Recognition of a DUF559 domain by an antibody Fv

The binder covers a surface of a DUF559 domain-containing protein from Robiginitomaculaceae, where a helical face bearing aliphatic and acidic side chains adjoins a loop rich in basic ones. All structures and binding effects described here are computed rather than measured, and may be mistaken.

The target sequence is: MDRQTKIKLAGKLRRTQSNAEAIFWREVRGRLLAGFKFRRQVPIDKYIADFVCESIKLIVELDGHQHADAEKADMARTDVLKSKGYHVIRFWNHEVYDNLDGVIAEVLRVLEVASNREI

The starting Fv is: VH: QVQLVQSGAEVKETGESLNISCKVSGNSSIYKDVSWVRQMPGNGLEWMGRIIPAVSKTNYRPSFQGHVTISADKSTSTAYLQWRSLKASDTAMYYCARPLPASDDPDDDEDDVIIWGQGTMVTVSS VL: EIVMTQSPLTLPVTPGAPASISCRSSQSLEDEDGINYLDWYLQKPGQSPQLLIYLASNRASGVPDRFSGSGSGTDFTLKISRVEAEDVGVYYCMQTLGYLDFGQGTRLEIK

This is the structural model for those sequences.
Amino acid sequence: MDRQTKIKLAGKLRRTQSNAEAIFWREVRGRLLAGFKFRRQVPIDKYIADFVCESIKLIVELDGHQHADAEKADMARTDVLKSKGYHVIRFWNHEVYDNLDGVIAEVLRVLEVASNREI
Amino acid sequence: QVQLVQSGAEVKETGESLNISCKVSGNSSIYKDVSWVRQMPGNGLEWMGRIIPAVSKTNYRPSFQGHVTISADKSTSTAYLQWRSLKASDTAMYYCARPLPASDDPDDDEDDVIIWGQGTMVTVSS
Amino acid sequence: EIVMTQSPLTLPVTPGAPASISCRSSQSLEDEDGINYLDWYLQKPGQSPQLLIYLASNRASGVPDRFSGSGSGTDFTLKISRVEAEDVGVYYCMQTLGYLDFGQGTRLEIK
């Protein structure tokens, strides 16, 4: 698959993201968040992770309130991702809307700990 | 259009305190680094340190650690560079700089460019 | 800290002649996607630095096509195909992979 075709496909997949995912992506894309490279909509095992920083094996997941009824499935998903060596942190979509500062601060804290360097 | 607007030139004496500012005008994120860069007369550019305003996280080049303080006020989108006691060797041009996405298109995996303030000349007489 | 080394430090050029400036980094500036975090700036006398090239090879808006950037990893080059009087100033390379670090600057002069 050539580079232009990959870009177009990734763009189509990204356009189905929630509004909260778009807000978060704007802050972490490129290397805008303390120089860490994030990717979005990353296939890992049978799941598609919302955001991944591969260099430190960090997954950030944004969940809607409907996921409260699927608590058991969320635990199973997290267990599989952890078994692949990833550290998983989760935020509710409303936290991104209402407390983006807190979300980004926690992500930065985790990045600092996982990378063993001062952010 | 995002711009960095710095406070005006300063003429000071050794031992005085000073606070210079860098205001981000326009619609921009407070989660991006704001760096300070020094240029002594006739010399090159030196990174001094940075702040992430939203979380008040600072990093300094070791040679500047303890001599200057970098801070921010996220409610006004303003970063600051502060001295408690100026030295004659602090005479320099000071720039703020920060990343800005090269494109607003969310489908591009765009990287950033660095944009700069206009500079603040600080002159310290002994 | 990534050490950035420019050469030459002073570059006298006859008007209309080409010019080339080298920048080397103490570690690779290339990420896993092949993006090189190296920018080129021109600082004209009495002015702030102006972006010429970002991410090694992309010309910034409004920059004439006589300016081009190339290179990857630790070795980068800025070329000016035909130097004009308005190109006088100090050229800096700058890494943006982690914080900011600058080359010493190359002072371009018309002789």
């Amino acid at each position: 698959m050539d580079r232009q075709t990959k870009i177009k496909l990734a763009g189509k997949l990204r356009r189905t993201q929630s509004n909260a995912e778009a807000i978060f992506w704007r802050e972490v894309r490129g290397r805008l968040l303390a120089g860490f490279k994030f990717r979005r909509q990353v296939p890992i095992d049978k799941y598609i992770a919302d955001f991944v920083c591969e260099s430190i094996k960090l997954i950030v997941e944004l969940d809607g309130h409907q996921h409260a009824d699927a608590e058991k499935a969320d635990m199973a998903r997290t267990d599989v991702l952890k078994s692949k060596g990833y550290h998983v942190i989760r935020f509710w979509n409303h936290e991104v809307y209402d407390n983006l500062d807190g979300v980004i601060a926690e992500v930065l804290r985790v990045l600092e700990v996982a990378s063993n360097r001062e952010i | 259009q995002v711009q960095l607007v710095q406070s005006g030139a300063e003429v000071k004496e050794t031992g005085e305190s000073l606070n210079i500012s860098c205001k981000v005008s326009g619609n921009s994120s407070i989660y991006k680094d704001v760096s300070w860069v020094r240029q002594m007369p006739g010399n090159g550019l030196e990174w001094m340190g940075r702040i992430i305003p939203a979380v008040s996280k600072t990093n300094y080049r070791p040679s500047f650690q303890g001599h200057v303080t970098i801070s921010a006020d996220k409610s006004t989108s303003t970063a600051y560079l502060q001295w408690r006691s100026l030295k004659a060797s602090d005479t320099a041009m000071y720039y703020c700089a920060r990343p800005l996405p090269a494109s607003d298109d969310p489908d591009d995996d765009e990287d950033d460019v660095i944009i700069w303030g206009q500079g603040t000349m600080v002159t310290v007489s002994s | 800290e990534i050490v950035m080394t420019q050469s030459p430090l002073t570059l006298p050029v006859t008007p209309g002649a080409p010019a080339s400036i080298s920048c080397r980094s103490s570690q690779s500036l290339e990420d896993e996607d092949g993006i090189n975090y190296l920018d080129w700036y021109l600082q004209k006398p009495g002015q702030s630095p102006q972006l010429l090239i970002y991410l090694a090879s992309n010309r910034a808006s409004g920059v004439p096509d006589r300016f081009s950037g190339s290179g990857s990893g630790t070795d980068f080059t800025l070329k000016i195909s035909r130097v004009e009087a308005e190109d006088v100033g100090v050229y800096y390379c700058m890494q943006t992979l982690g914080y900011l670090d600058f080359g010493q600057g190359t002072r371009l002069e018309i002789k």

Numbering is sequential along each chain. Binder residues are marked VH or VL, and unmarked residues belong to the target. Each trial is compared with the baseline, the best design so far.

The first trial, VH Arg50Glu, reverses a charge in CDR-H2 that only grazes Ala34 and Ile119. In the prediction, this looks like a large step backward. No reliable pose emerges. Such sparse contacts do not explain the loss, though the arginine may support the binder's own loops.

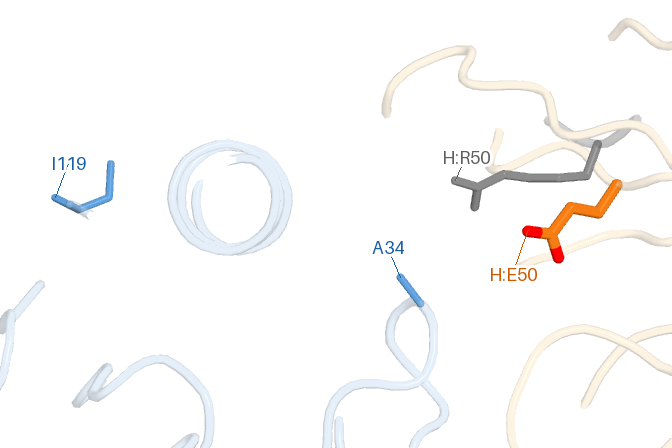
VH Arg50Glu near Ala34 and Ile119, with the old side chain in gray, the new in orange and target residues in blue. Each close-up shows one of several predicted models, with close polar atoms joined by dashes; some don't hold up in repeat predictions, and the text doesn't count them.

VH Glu110Tyr replaces a CDR-H3 residue that brushes Gly30. Under this variant, predicted interaction with the target is essentially unaffected. The tyrosine makes the same faint contact, apparently finding no surface to pack against, and is not kept.

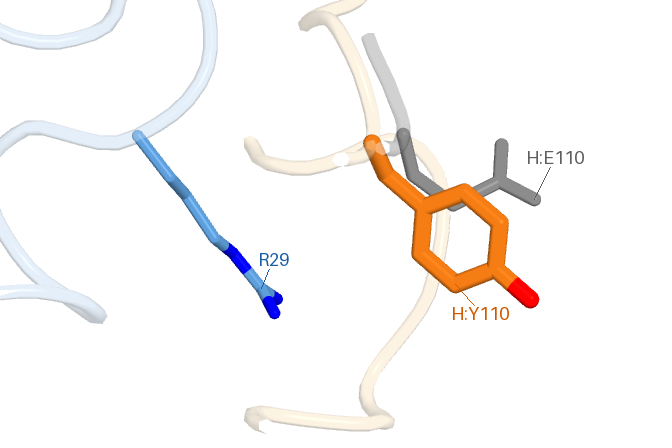
VH Glu110Tyr, shown with Arg29.

VH Asp33Trp alters a CDR-H1 residue with no stable target contact. The variant is predicted to bind better and becomes the baseline. Tryptophan only skims Leu32, but the pose shifts, and VH Asp109 gains a salt bridge to Arg26 and a backbone hydrogen bond to Arg29 while some other contacts lapse. The benefit may therefore be indirect.

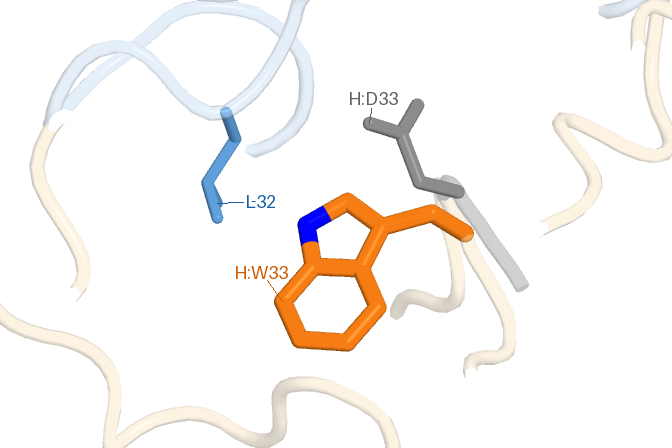
VH Asp33Trp beside Leu32.

The next trial combines VH Lys32Tyr/Lys57Tyr with VL Tyr37Phe. VH Lys32 rests on Leu32, VH Lys57 packs against Ile119 and hydrogen-bonds to its backbone, and VL Tyr37 lies on Gly30 and Arg31. If tested, the combination is expected to come out level with the baseline. VH Tyr32 adds a hydrogen bond to Arg29, and VH Tyr57 reaches Ala34, Leu108 and Glu112. However, VL Phe37 retains only Arg31, and VH Val55 leaves Leu108. Gains and losses may cancel, and the baseline stands.

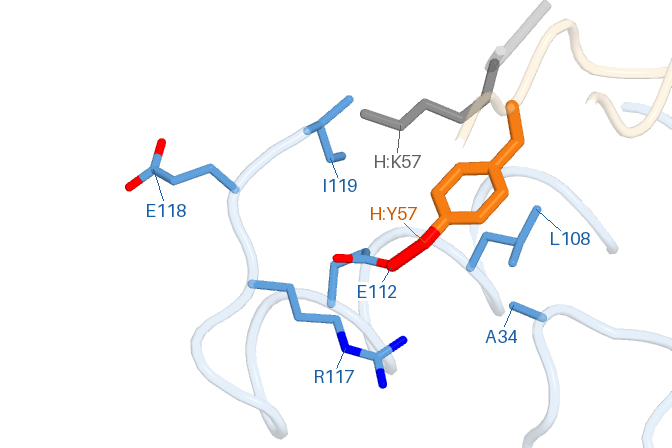
VH Lys57Tyr with Ala34, Leu108, Glu112 and Ile119.

VH Pro101Leu changes a CDR-H3 proline in faint contact with Arg26 and Arg29. The modelled mutant looks far worse. It has no dependable pose, perhaps because, in this background, the loop relies on the proline's backbone restraint.

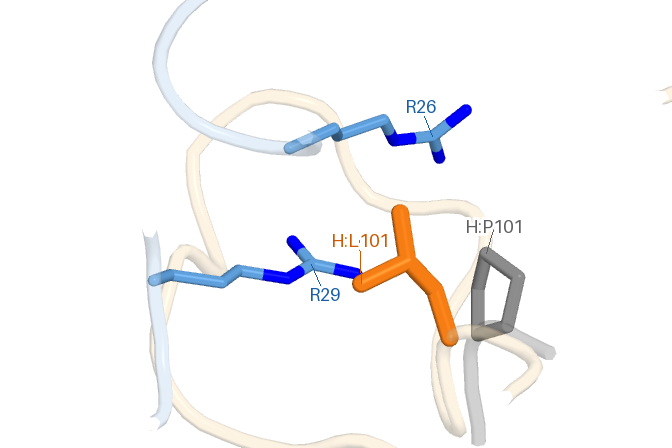
VH Pro101Leu laid onto the baseline pose, near Arg26 and Arg29.

VH Asp112Lys reverses a charge that forms a salt bridge with Arg29, on a residue that also packs against Leu32. Predicted interaction is disfavoured. The pose shifts, and the lysine keeps the Leu32 contact without the bridge. A positive charge probably sits poorly beside this arginine-rich loop.

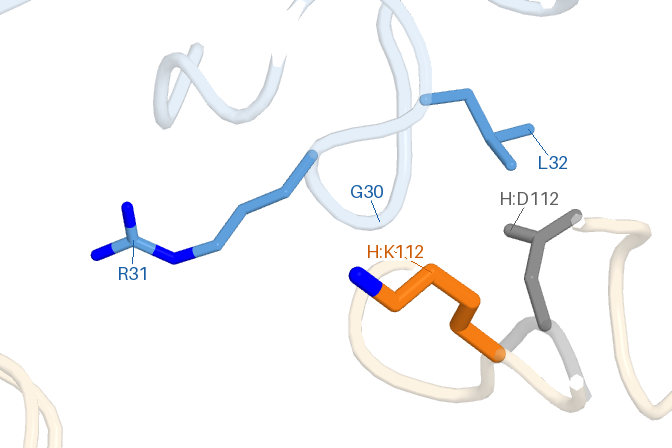
VH Asp112Lys near Gly30, Arg31 and Leu32, with the old binder laid onto the new pose.

VH Asp112Gln puts a neutral amide in place of the same salt-bridging aspartate. This variant is predicted to bind about equally well, so the baseline is unchanged. In a shifted pose, glutamine lightly touches Gly30, Arg31 and Leu32. The bridge seems dispensable, suggesting that the lysine suffers mainly from its own charge.

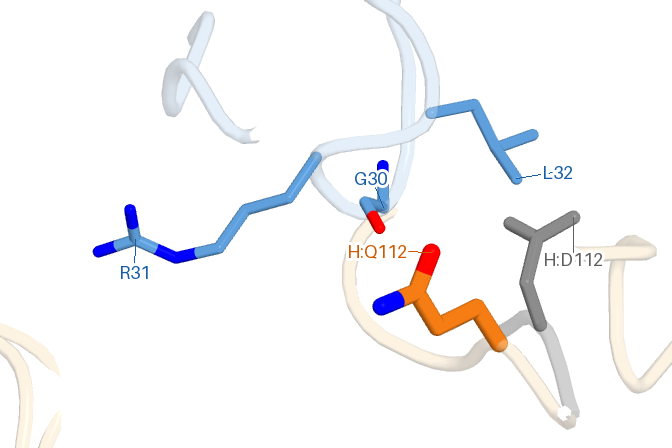
VH Asp112Gln near Gly30, Arg31 and Leu32, with the old binder laid onto the new pose.

Another trial joins VH Lys57Tyr to VL Tyr37Phe/Gly98Glu. The lysine contacts Ile119, the tyrosine contacts Gly30 and Arg31, and the glycine has no steady partner. This set is expected to fall behind the baseline. VH Tyr57 again reaches Ala34, Leu108 and Glu112, VL Phe37 preserves the packing, and VL Glu98 finds no partner. The pose moves, and VH Asp109 loses a salt bridge to Arg29. Replacing the flexible glycine may be costly, but that substitution is not isolated.

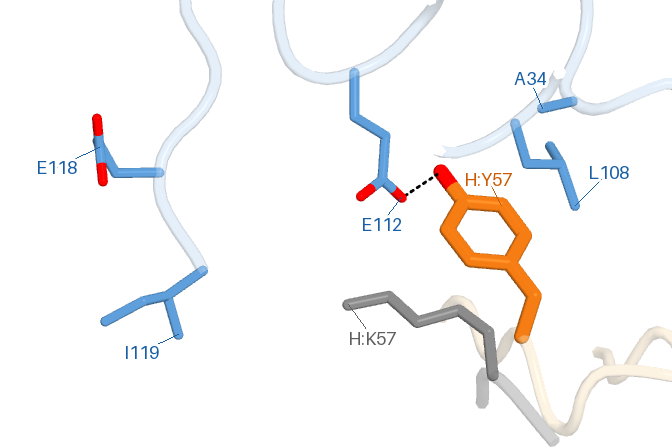
VH Lys57Tyr with Ala34, Leu108, Glu112 and Ile119.

VH Ile30Met is tried with VL Asp33Thr/Tyr37Phe. The isoleucine has no lasting target contact, the aspartate forms salt bridges with Lys37 and Arg39, and the tyrosine packs on Gly30 and Arg31. Computationally, this looks like a major setback. No convincing pose is found. Loss of the salt bridges is a plausible cause, although the substitutions cannot be judged separately.

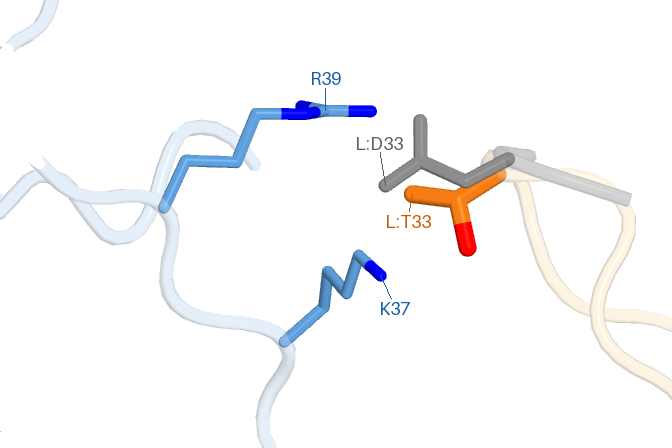
VL Asp33Thr laid onto the baseline pose, near Lys37 and Arg39.

In VH Ala54Leu/Lys57Tyr/Pro101Leu, the alanine being replaced grazes Asp101, the lysine holds Ile119, and the proline brushes Arg26 and Arg29. Predicted interaction is strongly favoured, and all three substitutions enter the baseline. In a shifted pose, VH Leu54 packs against Asp101, Ile104 and Ala105, VH Tyr57 against Leu108, Arg109 and Glu112, and VH Leu101 against Arg29 and Leu32.

The larger CDR-H2 side chains probably cover the helix's nonpolar face more fully, though no single substitution can take the credit. VH Pro101Leu fares badly alone, so the new pose may be what makes room for it.

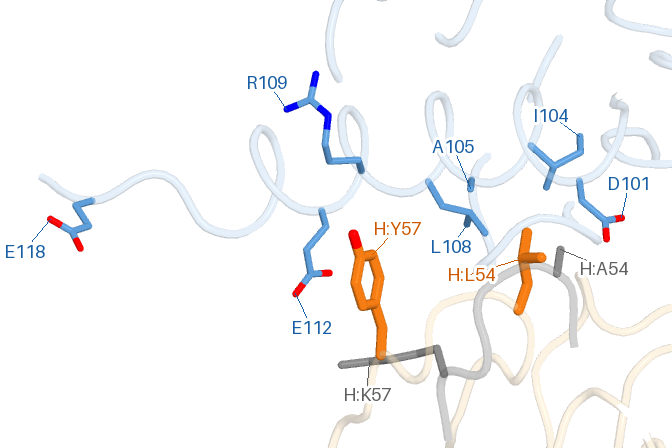
VH Lys57Tyr and Ala54Leu with Asp101, Ile104, Ala105, Leu108, Arg109 and Glu112.

VH Pro106Gly replaces a CDR-H3 residue whose backbone hydrogen-bonds to Arg40. The variant is predicted to bind much worse. Glycine makes no steady contact, and VH Leu101 loses its packing on Arg29 and Leu32. Since glycine has the same backbone carbonyl, the likely cause is a looser loop.

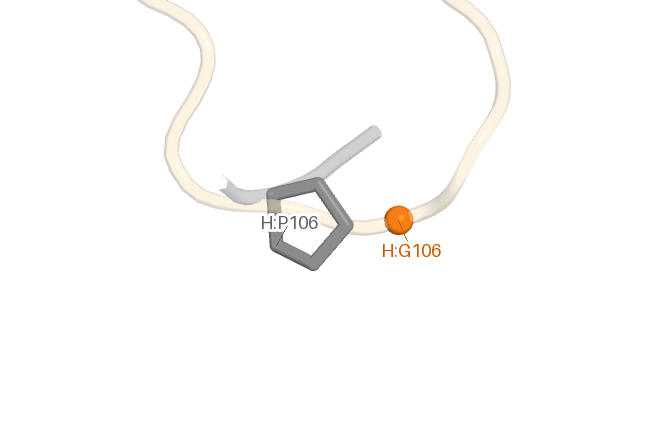
VH Pro106Gly, with the old binder laid onto the new pose.

VH Asp109Ser shortens a residue that packs on Trp25, shares a main-chain hydrogen bond with Gly30 and forms a salt bridge with Arg40. If tested, it is expected to trail the baseline by a wide margin. Serine merely grazes Arg29, presumably lacking the charge and reach to anchor the loop.

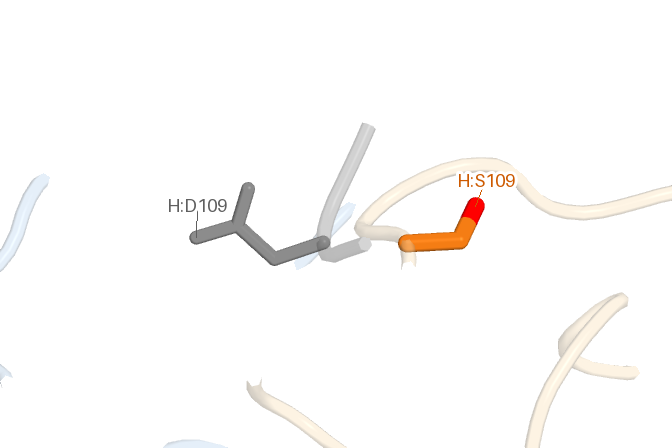
VH Asp109Ser, with the old binder laid onto the new pose.

VH Tyr31Trp enlarges a CDR-H1 ring that sits among Glu27, Leu100, Asp101 and Ile104 and hydrogen-bonds to both the side chain and backbone of Asp101. The mutant looks far worse in the prediction. No credible pose results. The indole lacks the hydroxyl and is probably too bulky for this site.

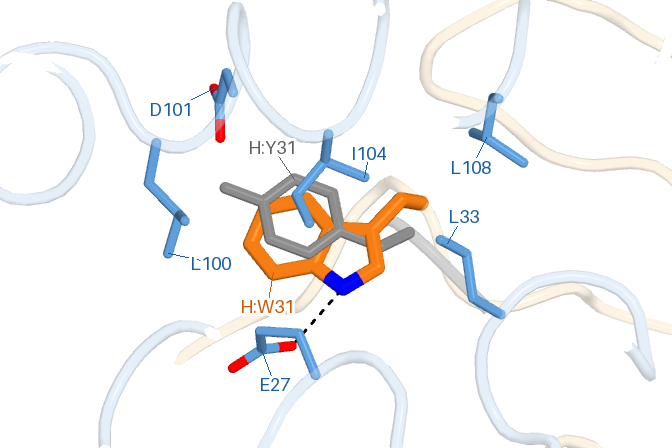
VH Tyr31Trp among Glu27, Leu100, Asp101 and Ile104.

VH Asp112Gln returns in the current baseline, where the aspartate packs on Leu32 but has no salt bridge. Predicted interaction is favoured, and the substitution is kept. Glutamine hydrogen-bonds to the backbone of Gly30. The difference from its earlier trial may be that it now gains a bond without surrendering a bridge.

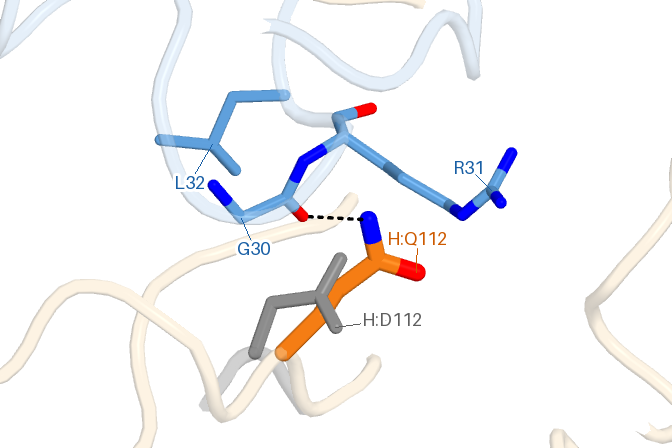
VH Asp112Gln beside Gly30, Arg31 and Leu32.

VH Tyr31Gln exchanges the ring lodged among Glu27, Leu100, Asp101 and Ile104 for a flexible amide. The variant is predicted to bind far less well. Glutamine still hydrogen-bonds to Asp101, but the packing and the backbone bond are gone, and VH Tyr57 loses Leu108 and Arg109. Together with the tryptophan result, this suggests a site fitted to tyrosine's shape and hydroxyl.

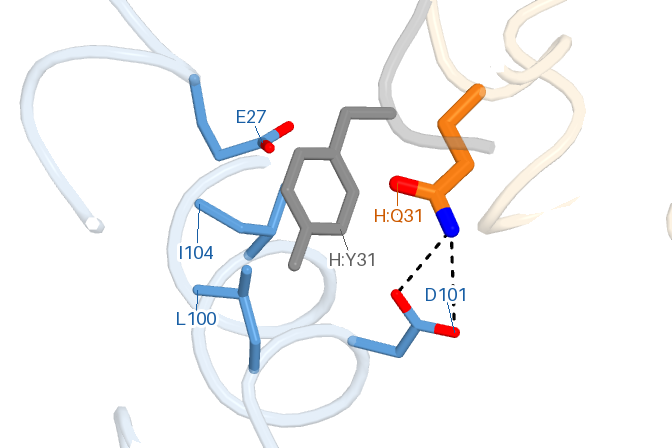
VH Tyr31Gln among Glu27, Leu100, Asp101 and Ile104.

VL Tyr37Val removes a ring that packs against Arg31 and hydrogen-bonds to it. The variant is expected to come out level with the baseline, and is not adopted. Valine scarcely reaches Arg31, which may be held well enough by neighbouring CDR-L1 carboxylates.

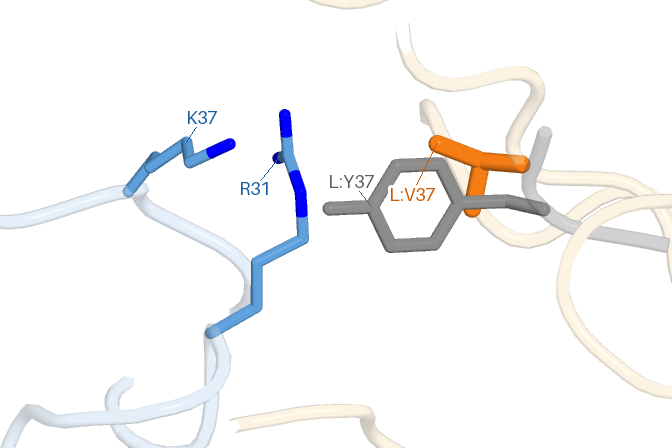
VL Tyr37Val near Arg31 and Lys37.

The best design overall carries VH Asp33Trp/Ala54Leu/Lys57Tyr/Pro101Leu/Asp112Gln with VL unchanged. It is predicted to bind far better than the starting Fv, through a confidently modelled interface.

Its sequence is: VH: QVQLVQSGAEVKETGESLNISCKVSGNSSIYKWVSWVRQMPGNGLEWMGRIIPLVSYTNYRPSFQGHVTISADKSTSTAYLQWRSLKASDTAMYYCARPLLASDDPDDDEDQVIIWGQGTMVTVSS VL: EIVMTQSPLTLPVTPGAPASISCRSSQSLEDEDGINYLDWYLQKPGQSPQLLIYLASNRASGVPDRFSGSGSGTDFTLKISRVEAEDVGVYYCMQTLGYLDFGQGTRLEIK

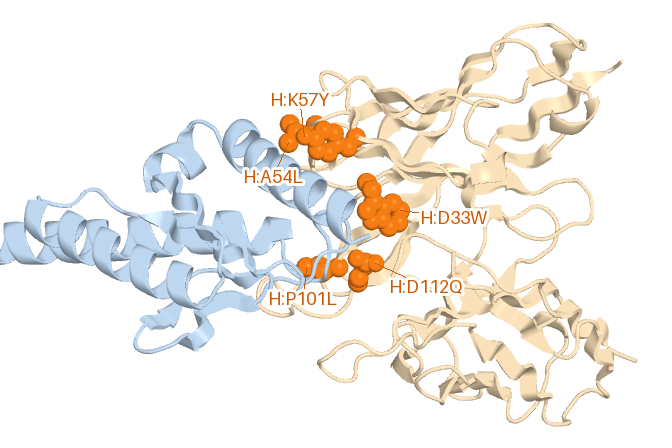
The final complex, with the target in pale blue, the binder in pale orange and side chains that differ from the start as orange spheres.

On the helical face, the predictions favour tyrosine at VH 31, where a ring packs and a hydroxyl can reach Asp101. They also favour nonpolar coverage of Ile104, Ala105 and Leu108, supplied by VH Ile52, Leu54, Val55 and Tyr57. VH Leu101, against the target's Leu32, is supported only in company with VH Leu54 and Tyr57. Tryptophan at VH 33 helps despite little direct contact.

Around the basic loop, the predictions favour aspartate at VH 109, proline at VH 106 and, in the final pose, glutamine at VH 112. VL Asp31, Glu32 and Asp33 complement Arg31, Lys37 and Arg39, though none is tested alone, while VL 37 tolerates a small side chain. The changes to avoid are replacing VH Tyr31 with tryptophan or glutamine, loosening the backbone at VH 106, stripping the carboxylate from VH 109, and reversing the charge at VH 50 or VH 112.